Scientist: The target is the C1q domain of human adipolin.

Target sequence: LRLVGEAFHCRLQGPRRVDKRTLVELHGFQAPAAQGAFLRGSGLSLASGRFTAPVSGIFQFSASLHVDHSELQGKARLRARDVVCVLICIESLCQRHTCLEAVSGLESNSRVFTLQVQGLLQLQAGQYASVFVDNGSGAVLTIQAGSSFSGLLLGT

Starting minibinder: GRPFSPDEQALVREFMRFLPGYEARMAAAGRGPDDDSPFESEAAEEDHYQYKRYKAMYERLLQ

Colleague: Every structure and binding outcome here comes from prediction, not measurement.

Scientist: How does the binder fare with E to D at position 46 and R to S at position 60, both in helix 2?

Colleague: This mutant outperforms the start in silico and becomes the working design. Binder R60 lies against target S92 but puts a positive charge near target R50. Serine removes that repulsion, hydrogen bonds to target E25 and makes a backbone hydrogen bond with R50. The shorter D46 keeps its salt bridge to target R81 and loses the one to R79. This comparison alone cannot divide the credit.

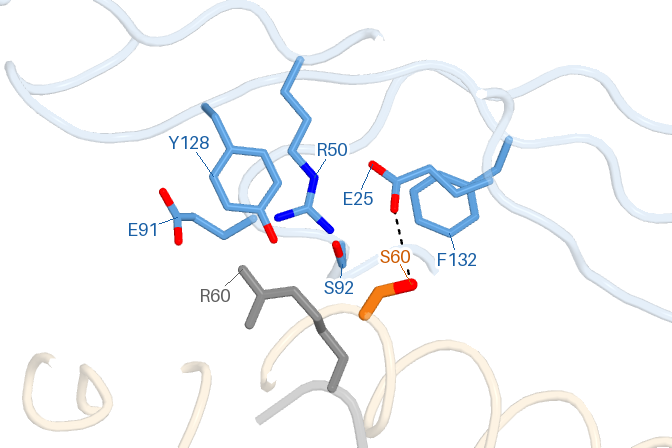
R to S at position 60, with the old side chain gray, the new one orange, and target residues including E25, R50 and S92 blue. Throughout, dashed lines are the polar contacts of just the one model drawn; the text goes by what most predictions agree on, which may be fewer bonds.

Scientist: What about going back, D to E at position 46?

Colleague: It ranks about the same, so D46 stays. The salt bridge moves from target R81 to R79, and either acid seems to suit these arginines. That points to S60 as the source of the earlier gain.

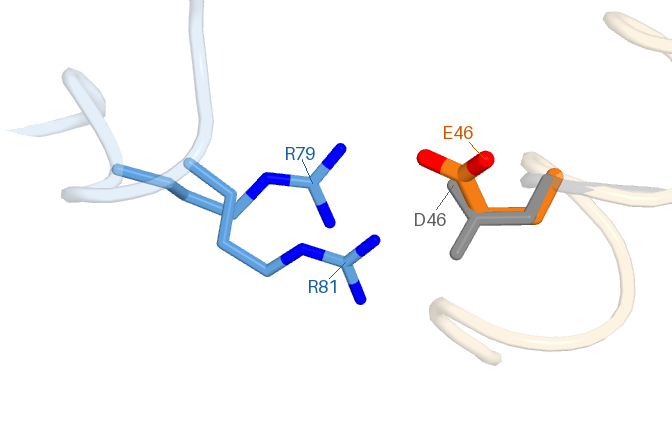
D to E at position 46, beside target R79 and R81.

Scientist: In helix 1, what does E to Q at position 8 do?

Colleague: The mutation is computed to be favorable and is carried forward. Binder E8 sits near another acid, target E91. Glutamine is similar in size but neutral, so it keeps the contact with target L93 while hydrogen bonding to E91. Turning a repulsion into a polar pairing probably explains the gain, though binder S60 also picks up hydrogen bonds to target R50 and S92.

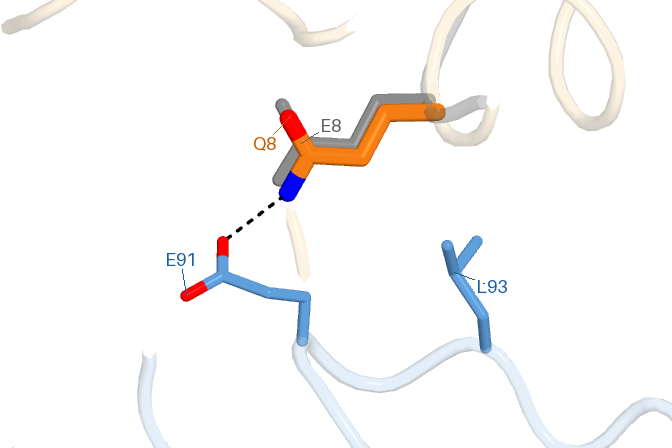
E to Q at position 8, with target E91 and L93.

Scientist: And L to M at position 61, near the end of helix 2?

Colleague: That ranks better, and M61 joins the working design. Its own contacts don't explain why: leucine rests on target S92, whereas methionine only grazes E91, S92, L93 and Y128. The benefit may be indirect, since binder Q8 gains a hydrogen bond to the backbone of target E91, and binder K52 settles against target R21.

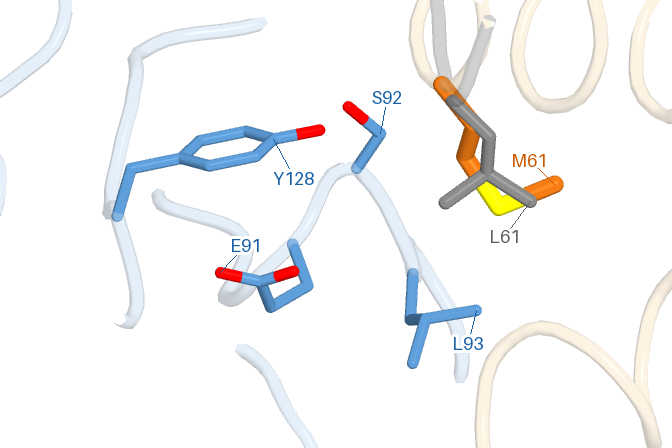
L to M at position 61, near target E91, S92, L93 and Y128.

Scientist: Suppose E to A at position 45 comes together with D to E at position 46.

Colleague: The ranking hardly moves, and neither is kept. Binder E45 lies against target R21 and forms salt bridges with R21 and R79, while alanine makes no lasting contact. At position 46, the bridge to target R81 fades to a glancing touch. Binder E42 also stops packing against target R79. These contacts may be dispensable, or new ones may compensate, such as a backbone hydrogen bond between binder F39 and target R77.

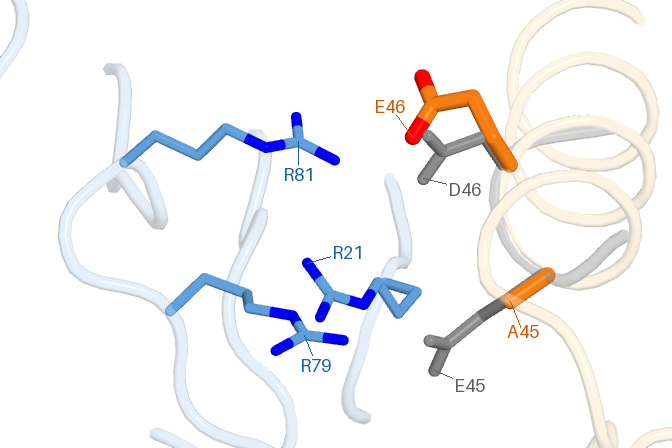
E to A at position 45 and D to E at position 46, with target R21, R79 and R81.

Scientist: What happens with E to Q at position 14, in helix 1?

Colleague: It is computed to be neutral, so E14 remains. The glutamate only brushes target Q95, and glutamine hydrogen bonds to it. Elsewhere, binder R53 gains a salt bridge to target D134 as binder E45 loses one to target R79. An added hydrogen bond need not help, perhaps because polar groups give up water to form it.

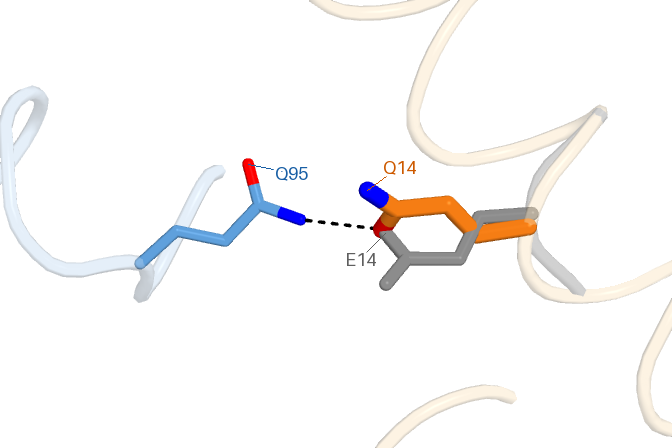
E to Q at position 14, next to target Q95.

Scientist: How about M to Q at position 57, in helix 2?

Colleague: The mutant ranks level with the working design, which keeps M57. Methionine leans on target C94. Glutamine contacts target L23, C94 and Q95 and hydrogen bonds to the backbone of C94 and Q95. The site appears to accept a polar side chain of similar length without rewarding it.

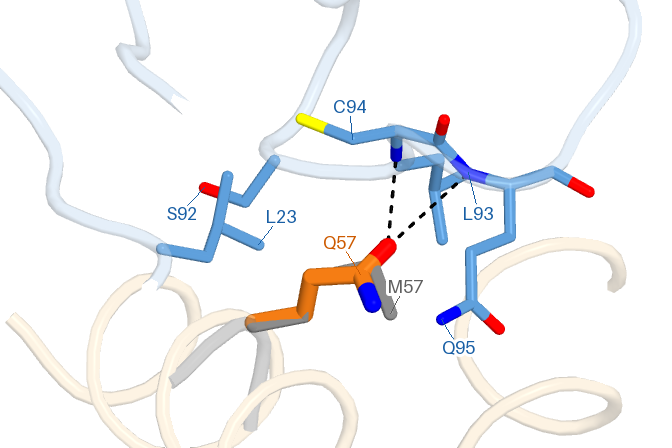
M to Q at position 57, with target L23 and the loop from S92 to Q95.

Scientist: Does E to Q at position 42 change anything?

Colleague: The ranking is essentially unchanged, and E42 is retained. This helix 2 glutamate lies along target R79 and forms salt bridges with R79 and R81. Glutamine gives up the charge pairing but nestles against both arginines, which suggests that a negative charge is optional here.

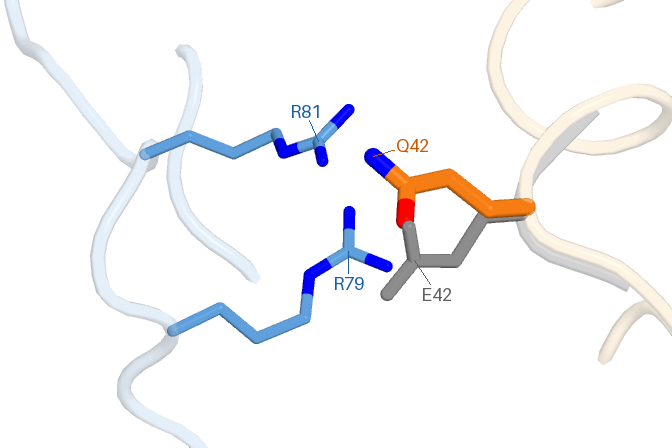
E to Q at position 42, beside target R79 and R81.

Scientist: Take D to W at position 7, in helix 1, with Y to L at position 49, in helix 2.

Colleague: The pair underperforms in silico and is set aside. Binder Y49 fits against target R21, D134 and G136 and hydrogen bonds to D134. Leucine, lacking the ring and hydroxyl, keeps only R21. Binder W7 covers target L93 and T98, where aspartate scarcely reaches L93. Losing the tyrosine is a plausible cause, but neither mutation appears alone. Binder Q8 also slips off target L93, and binder E42 loses its bridge to target R79.

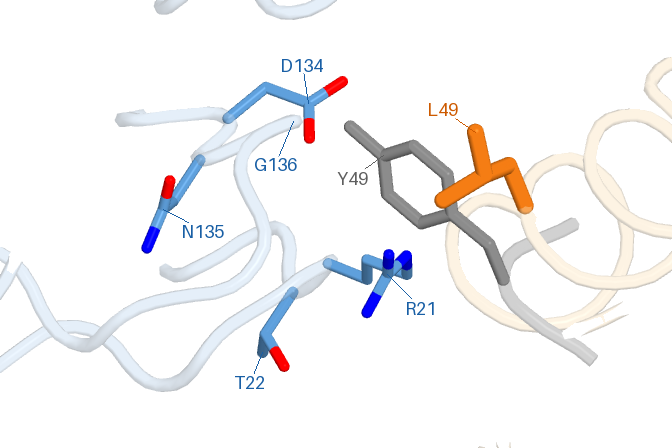
Y to L at position 49, with target R21, T22, D134, N135 and G136.

Scientist: What is the result of S to L at position 60?

Colleague: This mutant is predicted to bind more weakly, so serine stays. Binder S60 hydrogen bonds to target E25, R50 and S92 while touching F132. Leucine sits against S92 and F132, but its hydrocarbon side chain cannot serve those polar partners. Binder Q8 also loses its hold on target E91. Since serine is favored over both arginine and leucine, the site probably prefers something small that can hydrogen bond.

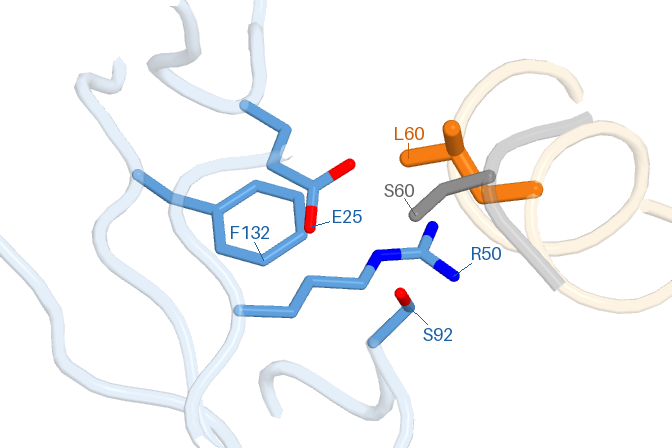
S to L at position 60, among target E25, R50, S92 and F132.

Scientist: And L to T at position 11, in helix 1?

Colleague: It performs comparably in silico, and the working design keeps L11. Both side chains contact target L93, so threonine's methyl group may supply enough nonpolar surface. Elsewhere, binder E14 comes to rest on target R96, and binder E42 loses its salt bridge to target R79.

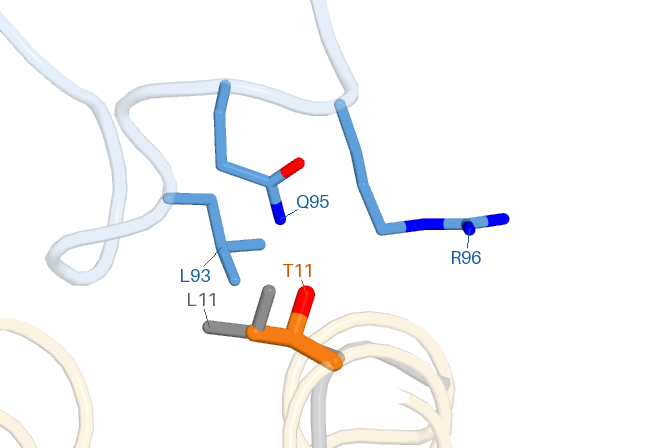
L to T at position 11, near target L93, Q95 and R96.

Scientist: How do Q to R at position 8 and E to R at position 42 do together?

Colleague: They rank slightly worse and are not adopted. Binder R8 forms a salt bridge with target E91, replacing glutamine's hydrogen bonds to E91 and its close fit against E91 and L93. Binder R42 loses the bridges to target R79 and R81 and brings positive charge near target R21 and R79. Since neutral glutamine is tolerated at 42, repulsion seems a likelier cost than the missing bridges, though the change at 8 could also be responsible.

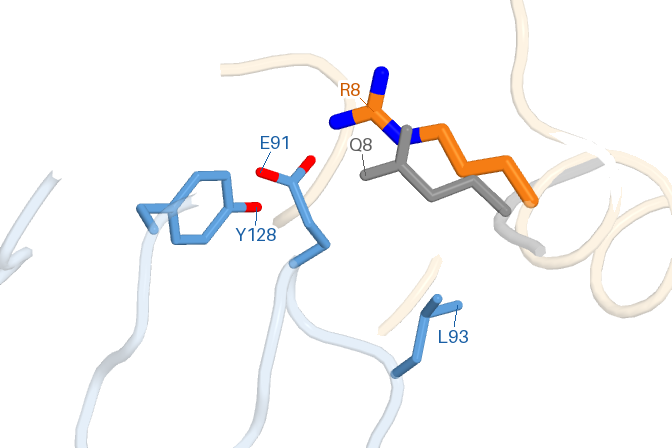
Q to R at position 8, with target E91, L93 and Y128.

Scientist: What about K to L at position 52, in helix 2?

Colleague: That is computed to be unfavorable, so K52 remains. The lysine runs along target R21 and hydrogen bonds to target T22 and the backbone of K20 and R21. Leucine has no side-chain donor and makes only faint contact with R21. Binder R53 gains polar contacts with target Q95 and D134, but these apparently cannot replace the lysine's anchoring.

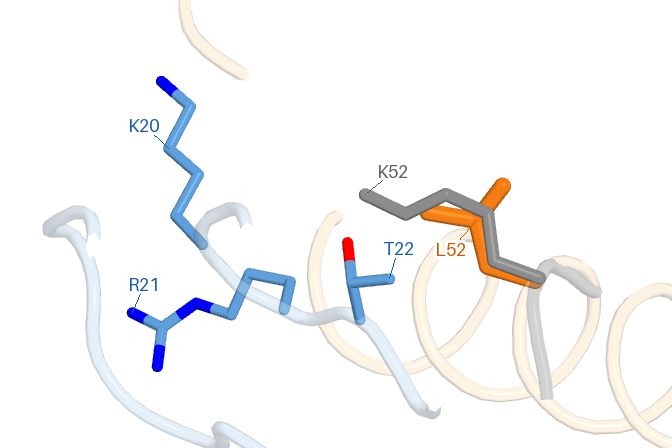
K to L at position 52, beside target K20, R21 and T22.

Scientist: And M to I at position 57?

Colleague: Predicted binding is about the same, and M57 stays. The branched isoleucine trades contact with target C94 for L23 and Q95. With methionine, glutamine and isoleucine ranking alike, this position looks tolerant of both shape and polarity.

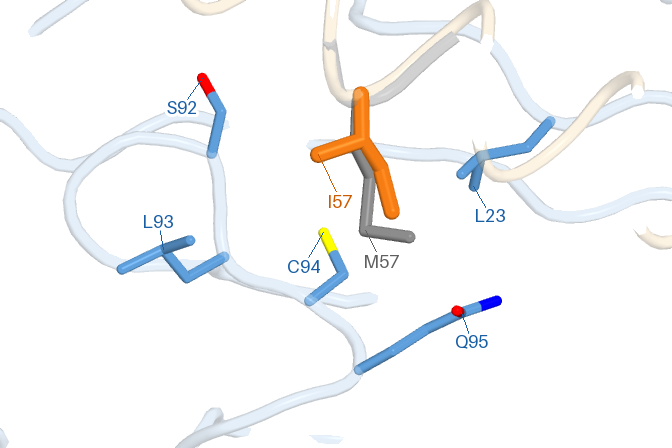
M to I at position 57, with target residues including L23, C94 and Q95.

Scientist: Which design ranks best overall?

Colleague: The working design carrying E to Q at position 8, E to D at position 46, R to S at position 60 and L to M at position 61. It ranks far better than the start, and its interface is predicted with confidence.

Its sequence: GRPFSPDQQALVREFMRFLPGYEARMAAAGRGPDDDSPFESEAAEDDHYQYKRYKAMYESMLQ

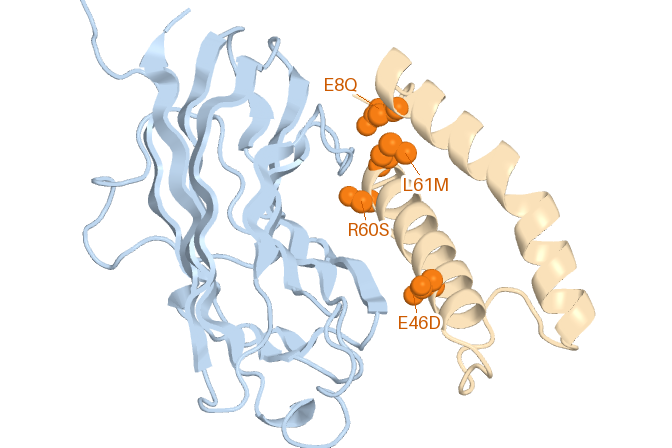
The whole final complex, with the target pale blue, the binder pale orange and the side chains that differ from the start as orange spheres.

Scientist: So what does this target want from a binder?

Colleague: The predictions favor well-placed hydrogen bonding side chains. On the binder, that means a small serine at 60 among target E25, R50 and S92, a neutral amide at 8 against target E91 and L93, and a lysine at 52 reaching the backbone of target K20 and R21. Tyrosine at 49, facing target D134, probably belongs with them, although the evidence comes from a paired mutation. Methionine is favored over leucine at 61 for unclear reasons.

Binder positions 11, 14 and 57 tolerate the alternatives tried. Binder acids at 42, 45 and 46 complement the target patch of R21, R79 and R81, yet no single salt bridge there appears essential. The predictions disfavor leucine in place of the polar side chains at 52 and 60. They also argue against like charges: an acid beside target E91, or an arginine beside target R50 and, less certainly, near target R21 and R79.